**Substitutions at an antibody interface on a P-II family nitrogen regulator**

The target was a P-II family nitrogen regulator from Eubacteriaceae, a member of a protein family known for sensing cellular nitrogen status. The binder was an antibody Fv, and it covered a surface formed mainly by two helical stretches of the target and the loop beside one of them. Every structure and every binding effect described here was computed from models; none was measured.

Target sequence: MKFSRVEIVTDNAKLETLLSAVGQYGISGITVYQVLGCGVQYGSKEYEGESKKTPTLLPKQVAMVVMPTDQVDAFLKFVSEELYTGHIGDGKIFVSDIQEIMRVRTGEVGIEALEPQKH

Starting heavy and light chains: VH: EVQLVESGGGLVQPGGSLRLSCAASGFTISDYAMTWVRQAPGKGLEWVSVIWSNGDTNYADSVKGRFTISRHNSKNTLFLQMNSLRAEDTAVYYCARIQFLNRFDVWGQGTTVTVSS VL: DIQMTQSPSSLSASVGDRVTITCRASQSIRSRLNWYQQKPGKAPKLLIFAADLLYTGAPSRFSGSGSGTDFTLTISSLQPEDFATYYCQQGVNDEAFTFGQGTKLEIK

The predicted pose of the binder on its target:
Amino acid sequence: MKFSRVEIVTDNAKLETLLSAVGQYGISGITVYQVLGCGVQYGSKEYEGESKKTPTLLPKQVAMVVMPTDQVDAFLKFVSEELYTGHIGDGKIFVSDIQEIMRVRTGEVGIEALEPQKH
Amino acid sequence: EVQLVESGGGLVQPGGSLRLSCAASGFTISDYAMTWVRQAPGKGLEWVSVIWSNGDTNYADSVKGRFTISRHNSKNTLFLQMNSLRAEDTAVYYCARIQFLNRFDVWGQGTTVTVSS
Amino acid sequence: DIQMTQSPSSLSASVGDRVTITCRASQSIRSRLNWYQQKPGKAPKLLIFAADLLYTGAPSRFSGSGSGTDFTLTISSLQPEDFATYYCQQGVNDEAFTFGQGTKLEIK
Repeated sequence: MKFSRVEIVTDNAKLETLLSAVGQYGISGITVYQVLGCGVQYGSKEYEGESKKTPTLLPKQVAMVVMPTDQVDAFLKFVSEELYTGHIGDGKIFVSDIQEIMRVRTGEVGIEALEPQKH
Repeated sequence: EVQLVESGGGLVQPGGSLRLSCAASGFTISDYAMTWVRQAPGKGLEWVSVIWSNGDTNYADSVKGRFTISRHNSKNTLFLQMNSLRAEDTAVYYCARIQFLNRFDVWGQGTTVTVSS
Repeated sequence: DIQMTQSPSSLSASVGDRVTITCRASQSIRSRLNWYQQKPGKAPKLLIFAADLLYTGAPSRFSGSGSGTDFTLTISSLQPEDFATYYCQQGVNDEAFTFGQGTKLEIK
């Protein structure tokens, strides 16, 4: 079974909305980490007002989820509709292949490392 | 190999009660939203109730106060308690699993409830 | 509640025909529309979700389109096994899911 890592780069308010929405479906294993980023919209009023040709980095958050690759398209559509606001600097989603998943305590690999544990 | 199997249907008089069961295999029901959908003879599909992974519930107006959705996680089983049954509750009752985008991706084969005197 | 209206209520078509079925929502449901196929005496099966995503194992002759309030299910070349009733379902109001009334497709 192939797995993908999905990383959602967004602001704090949108992240909380996303976490609330996915919680009803029992999606687990979400990791959140803090980053600094700038958008690709350099022509915006926000960037042009501050720019001396150096981009401004803003605080953002990343939610990271690992899932079977065959679920990624549905998940991307779900996330984009939950987070769509039409605002400049809307979040980005990165999808990457995951070669292997292992649970450190048991040595289980693949899907078993993501499922509820046995002893 | 993901399966849902309903049971507990039958003939019941108006005002009576019945409890439907839906046994799940191949997945853990508490990791998903689970739902009941019914279909009266010769009619379309009508959503009845949902229980979300976090335990929240919602009901169609036609069954509020009379029906209760629940689950027993260690038995991997979904239930529908139906009280104060009426003739219009006569239907095939399906259980289904809900995924994100609120798609009902796995269905049981249904159990028949007949409410008549 | 979001009312879902399918059109037509029934139709007959020949094998090989291109068939379209429409579903209209009483208010915007964005792309959150799902399509199901139900054969007589059987449980429904998911065909299309989120307006245009083909469910795994569904035949590629099925496709969906639309957003907002107007949606279409298309069968590009009708097969004998496509005799069934088709339902749309909105996935936006999760406190009161609703289905369309169904479209019965008769072959020949």

Residues are numbered sequentially along each chain. In the starting model, heavy-chain F100 and L101 covered a greasy patch of the target that included A74, F75 and F78, and F100 also reached Y25 and I27. Heavy-chain W52 packed on Q24 and Y25. The light chain held the charged edge: R32 paired with E81 and E82, and D52 with K77. Each candidate below was compared with the template, meaning the best design up to that point.

1. The first candidate combined heavy-chain D31H with light-chain R32T. D31 had only grazed target Y25 and G26, whereas R32 packed on E81 and formed salt bridges with E81 and E82. The pair was predicted to bind far worse, and the template was retained. No reliable arrangement of the new complex emerged, so its contacts cannot be described. Threonine carries no charge, so loss of the pairing with the two glutamates probably contributed.

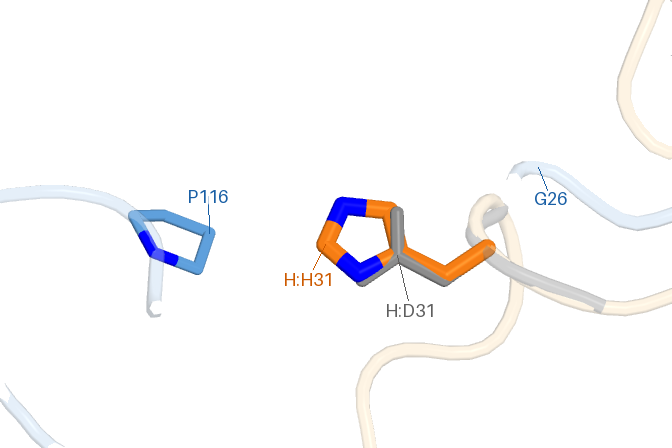
Heavy-chain D31H placed in the earlier design's pose near target G26 and P116, with the old side chain in gray, the new one in orange and target residues in blue. These views use one predicted model apiece and draw its polar contacts as dashes; a bond that most other predictions lack is treated as absent in the text.

2. Light-chain S31K and L53Q were introduced together. S31 had hydrogen-bonded to target E81, and L53 lay loosely against D73, A74 and K77. The modelled interface deteriorated severely, and the template stayed in place. The new side chains could not be positioned with confidence. Lysine's charge might seem suited to E81, so its greater length may have been the difficulty, although the effect of L53Q was not separated.

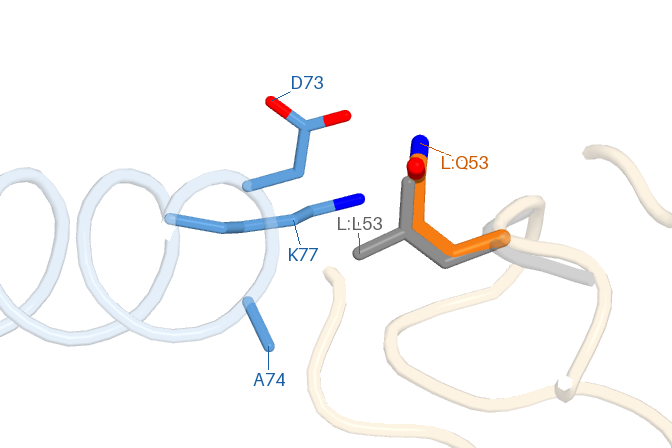
Light-chain L53Q placed in the earlier design's pose beside target D73, A74 and K77.

3. The next candidate carried heavy-chain S53D and F100R. S53 had shared a backbone-to-backbone hydrogen bond with target Q24 and packed on Y25; F100 had been buried against Y25, I27, A74, F75 and F78. Together the substitutions were computed to be strongly unfavorable, and neither was kept. The model gave no dependable contacts for them. A charged arginine is poorly suited to a largely hydrophobic patch, which offers a likely partial explanation.

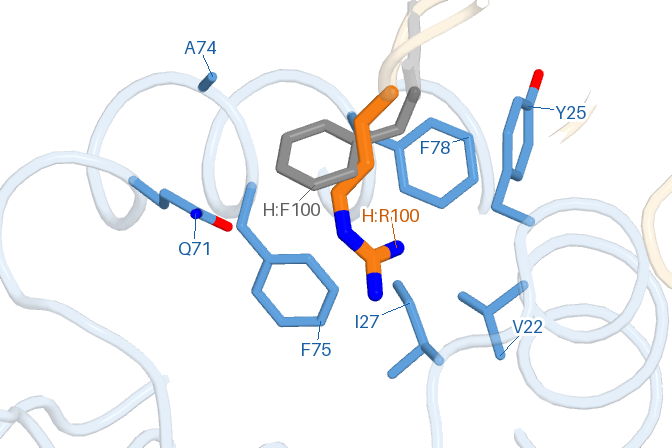
Heavy-chain F100R placed in the earlier design's pose among target V22, Y25, I27, Q71, A74, F75 and F78.

4. Two charge-preserving substitutions followed in the light chain, R32K and D52E. R32 had paired with target E81 and E82, and D52 with K77. This candidate was predicted to bind far worse, leaving the template unchanged. Its binding arrangement was too uncertain for contacts to be assigned. Since both charges were conserved, side-chain length and shape probably mattered as well, but the two effects cannot be divided.

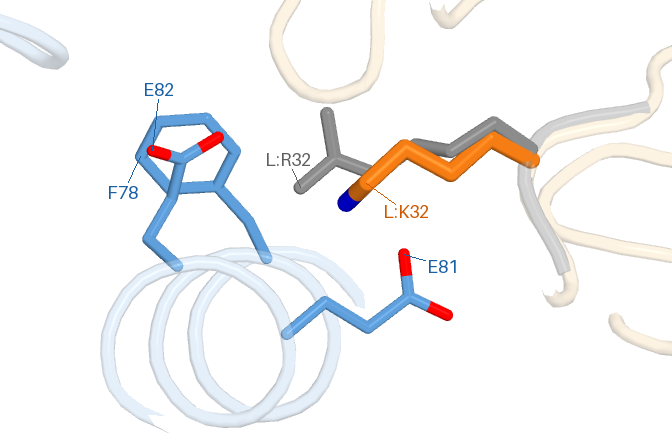
Light-chain R32K placed in the earlier design's pose near target F78, E81 and E82.

5. Heavy-chain S53D was then paired with light-chain D52T. The serine had contributed the backbone hydrogen bond with target Q24 and contact with Y25, while the aspartate had formed a salt bridge with K77. A large deterioration was predicted, and the template was not replaced. Again, no trustworthy new contacts were available. Threonine cannot supply the negative charge that had paired with K77, a plausible part of the loss.

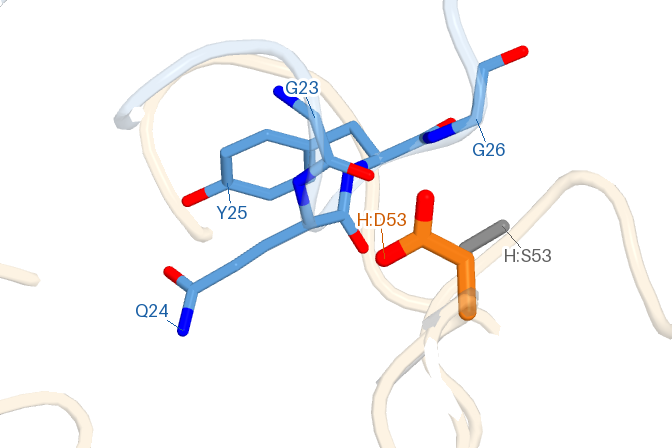
Heavy-chain S53D placed in the earlier design's pose beside target G23, Q24, Y25 and G26.

6. Here heavy-chain D31H was combined with heavy-chain F100I. D31 had touched target Y25 and G26 only lightly; F100 had packed on Y25, I27, A74, F75 and F78. The modelled interface improved, and both substitutions were carried into a new template. H31 now packed on E115 and P116, while I100 kept every contact of the phenylalanine except I27. Isoleucine is smaller but still hydrophobic, so it may have suited the patch better, though H31 may equally have helped.

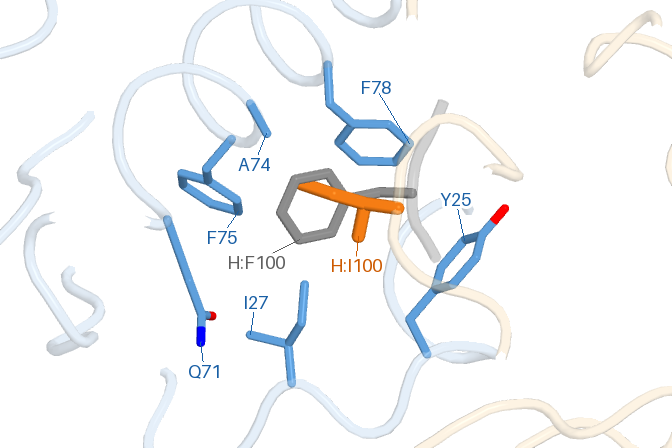
Heavy-chain F100I with target Y25, I27, Q71, A74, F75 and F78.

7. On this new template, heavy-chain L101Y was joined to light-chain R32I. L101 had packed on target A74, K77 and F78, and R32 had bridged to E81 and E82. The combination was computed to be highly unfavorable and was discarded. The model did not settle on a credible pose. Isoleucine cannot form the arginine's salt bridges, which may account for some of the damage; the share due to tyrosine is unknown.

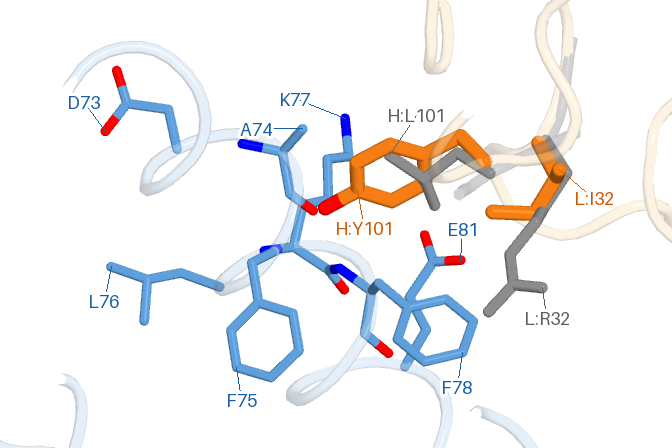
Heavy-chain L101Y and light-chain R32I placed in the earlier design's pose near target D73, A74, F75, L76, K77, F78 and E81.

8. Heavy-chain T28K and N102R were tested next. T28 had no steady contact with the target, while N102 hydrogen-bonded to Y25. The candidate was predicted to bind far worse, so the template stood. The position of the new side chains relative to the target remained unclear. Arginine is much larger than asparagine and charged, and may have been hard to accommodate beside Y25, but T28K was not tested separately.

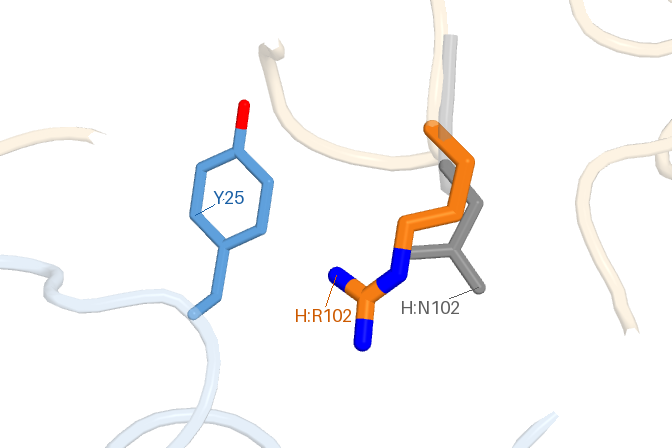
Heavy-chain N102R and target Y25.

9. Two reductions in side-chain size, heavy-chain A33G and light-chain S31G, formed the following candidate. A33 had made slight contact with target Q24, and S31 had hydrogen-bonded to E81. The modelled interface deteriorated greatly, and the template was kept. No firm contacts could be read from the variant. Glycine has no side chain with which to replace the serine's hydrogen bond, a probable but unisolated cause.

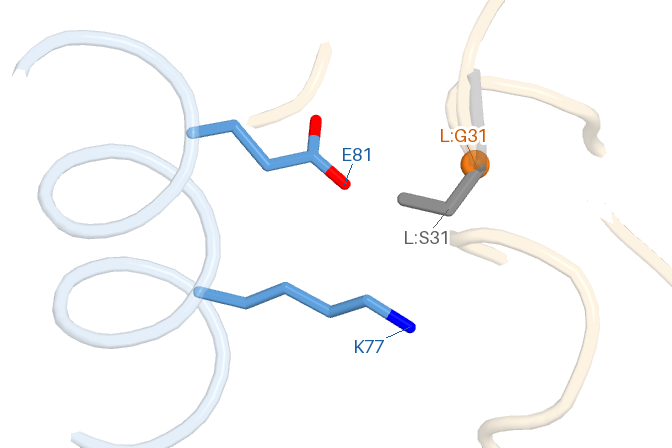
Light-chain S31G placed in the earlier design's pose near target K77 and E81.

10. Heavy-chain L101I was combined with light-chain A50Q. L101 had packed on target A74, K77 and F78; A50 had packed on K77 and bonded to it through its own backbone. The pair was computed to be very unfavorable, and neither substitution was adopted. The resulting arrangement was not modelled reliably. Glutamine is considerably larger than alanine and may have crowded K77, although the change in leucine's shape could also have contributed.

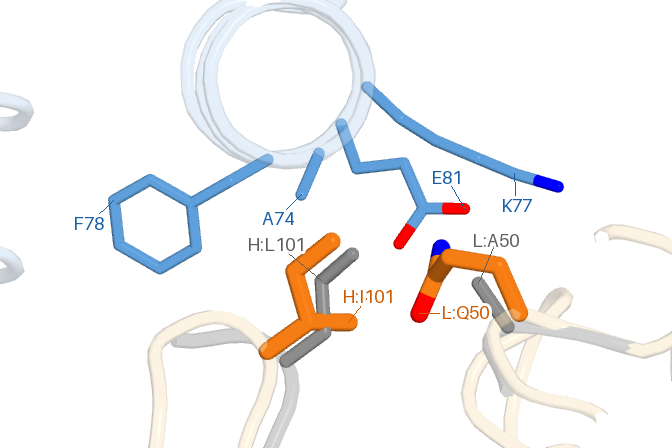
Heavy-chain L101I and light-chain A50Q placed in the earlier design's pose near target A74, K77, F78 and E81.

11. Heavy-chain Y32R and light-chain V92N came next. Y32 had barely met target Y25, and V92 had made no steady contact. This candidate was predicted to bind better and became the template. R32 formed a salt bridge with E115, N92 remained without a steady contact, and heavy-chain N102 now also packed on Y25. The opposite charges of R32 and E115 may have helped, but the paired test does not establish this.

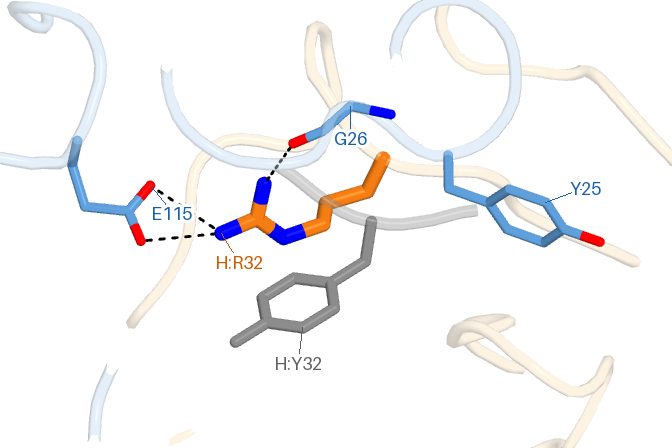
Heavy-chain Y32R with target Y25, G26 and E115.

12. Heavy-chain T28I and S53D were placed on the updated template. T28 had no steady target contact, and S53 had its backbone hydrogen bond with Q24 and packing on Y25. The prediction was worse binding, and the template was retained. I28 still made no steady contact. D53 packed on G23 and Q24, and its side chain bonded to the backbone of Q24. Heavy-chain R32 gained G26, but I100 lost A74 and N102 lost its packing on Y25. This reduced packing may explain the decline.

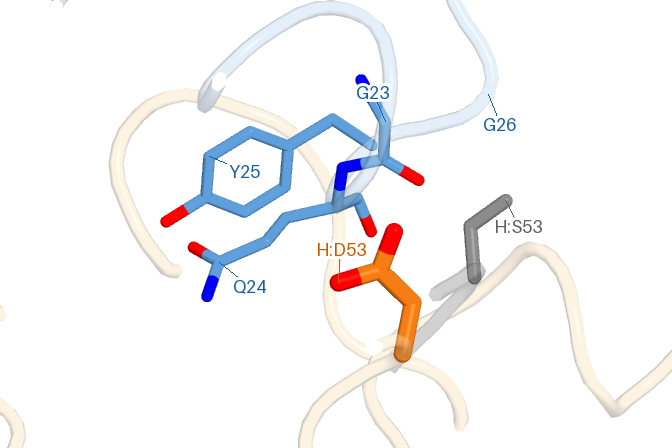
Heavy-chain S53D with target G23, Q24, Y25 and G26.

13. Heavy-chain S53D then appeared alongside light-chain R32F. S53 had the same contacts with Q24 and Y25 as before, and light-chain R32 paired with E81 and E82. The result was computed to be far less favorable than the template, which remained in use. D53 retained the backbone bond and packed on Q24, Y25 and G26. F32 packed on E81, light-chain L53 gained K77, and light-chain S31 lost its backbone bond to E81. The uncharged phenylalanine could not preserve the salt bridges, a likely contributor.

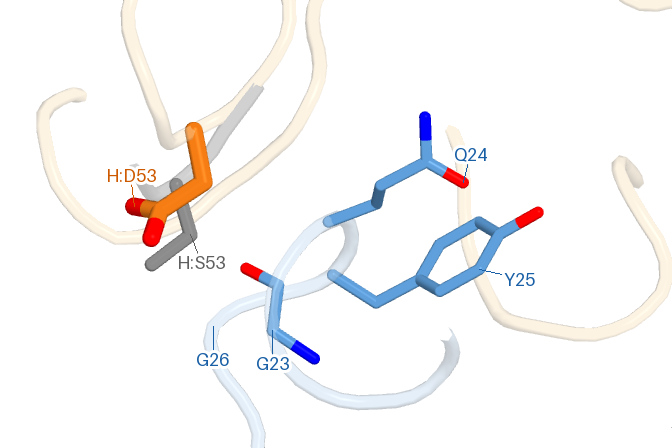
Heavy-chain S53D with target G23, Q24, Y25 and G26.

14. Heavy-chain R103T and light-chain L53V were examined together. R103 had only brushed target A74, and L53 had lightly touched D73, A74 and K77. Binding was predicted to be worse, and the template did not change. T103 made no steady contact, and V53 kept only a slight one with K77. Heavy-chain S53 gained a side-chain bond to the backbone of G26, while L101 lost K77. Valine is shorter than leucine, which may have reduced coverage.

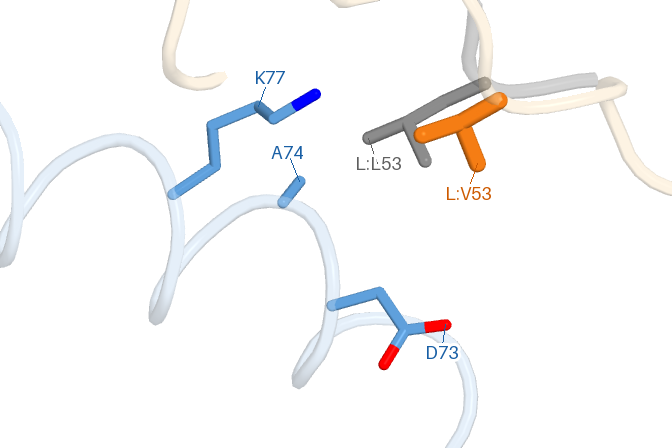
Light-chain L53V with target D73, A74 and K77.

15. Heavy-chain R32N was combined with heavy-chain N54T. R32 had formed the salt bridge with target E115, and N54 had lightly touched G23 and Q24. The modelled interface improved, and both substitutions entered the template. N32 only grazed Y25, and T54 made the same slight contacts as N54. The listed contacts do not explain the gain; they suggest only that the salt bridge with E115 was dispensable in this setting.

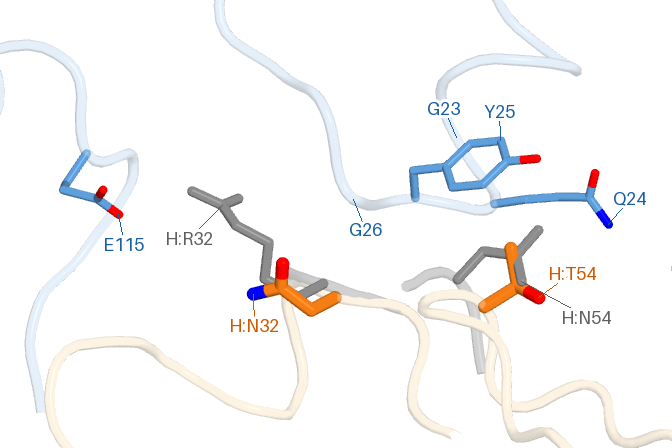
Heavy-chain R32N and N54T with target G23, Q24, Y25, G26 and E115.

16. Tyrosine was introduced at two positions, through heavy-chain I100Y and light-chain R32Y. I100 had packed on target Y25, A74, F75 and F78, and R32 had paired with E81 and E82. The candidate was predicted to bind far worse and was rejected. Y100 gained I27 but lost A74; Y32 packed on E81 and hydrogen-bonded to E82. Heavy-chain N102 lost its packing on Y25, and light-chain S31 its backbone bond to E81. Neutral tyrosine could not replace arginine's charge pairing, which probably contributed.

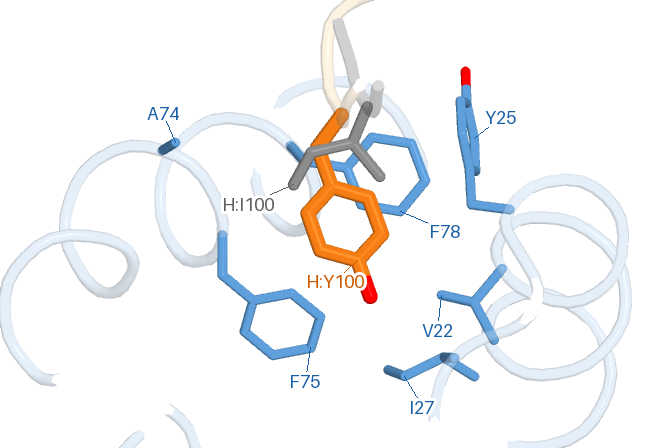
Heavy-chain I100Y with target V22, Y25, I27, A74, F75 and F78.

17. Heavy-chain I100F was paired with light-chain A50W. I100 had occupied the patch formed by target Y25, A74, F75 and F78, and A50 had packed on K77 and bonded to it through its backbone. A severe loss was computed, and the template was left as it was. The new contacts could not be determined. Both replacements are larger, so crowding is a reasonable inference, but the responsible position was not isolated.

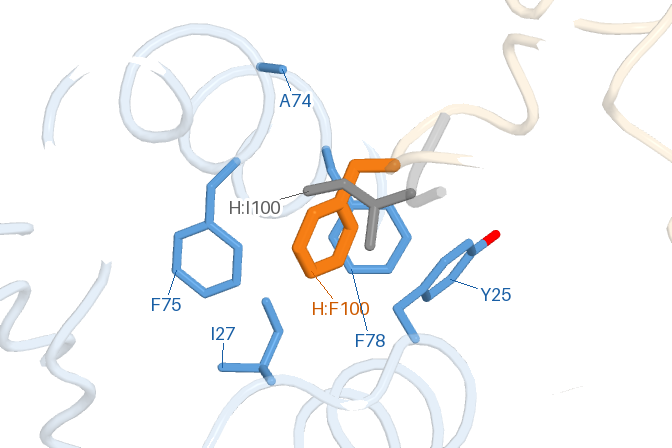
Heavy-chain I100F with target Y25, I27, A74, F75 and F78.

The best design was therefore the template established by candidate 15. It carried heavy-chain D31H, Y32N, N54T and F100I and light-chain V92N, and was predicted to bind far better than the starting antibody.

Final heavy and light chains: VH: EVQLVESGGGLVQPGGSLRLSCAASGFTISHNAMTWVRQAPGKGLEWVSVIWSTGDTNYADSVKGRFTISRHNSKNTLFLQMNSLRAEDTAVYYCARIQILNRFDVWGQGTTVTVSS VL: DIQMTQSPSSLSASVGDRVTITCRASQSIRSRLNWYQQKPGKAPKLLIFAADLLYTGAPSRFSGSGSGTDFTLTISSLQPEDFATYYCQQGNNDEAFTFGQGTKLEIK

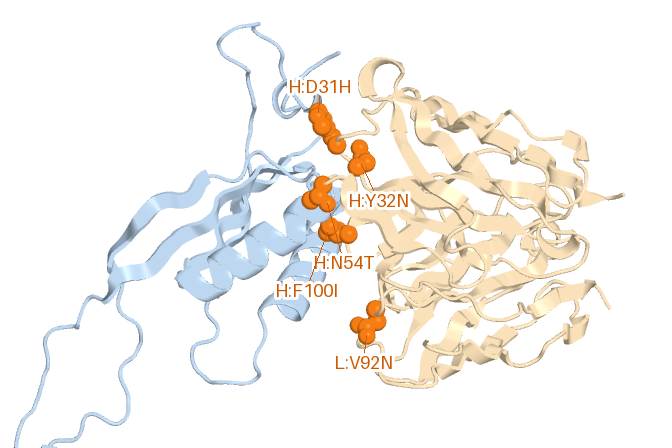
The complete final complex, with the target in pale blue, the binder in pale orange and the side chains that differ from the start shown as orange spheres.

Taken together, the predictions favored a binder with a compact hydrophobic center and a precisely matched charged edge. At heavy-chain 100, isoleucine against target Y25, A74, F75 and F78 was the preferred choice; arginine, tyrosine and phenylalanine appeared only in unfavorable combinations once introduced. Leucine was best retained at heavy-chain 101, and a small polar asparagine at 102 beside Y25. Heavy-chain W52 covered Q24 and Y25 throughout but was never varied. Serine at heavy-chain 53 was the safer choice, since every candidate with aspartate there fared worse, always with a partner substitution.

On the light chain, arginine at 32 suited target E81 and E82: threonine, lysine, isoleucine, phenylalanine and tyrosine all accompanied large predicted losses. Serine at 31 was favored over lysine or glycine near E81, and aspartate at 52 over glutamate or threonine near K77. Small alanine at 50 and leucine at 53 were also best kept. These lessons remain provisional because every substitution was tested in a pair. Heavy-chain positions 31, 32 and 54 accepted change in improved candidates, so the edge near them seemed more adaptable. The main features to avoid were charge in the hydrophobic center, bulk beside K77 and loss of the arginine facing E81 and E82.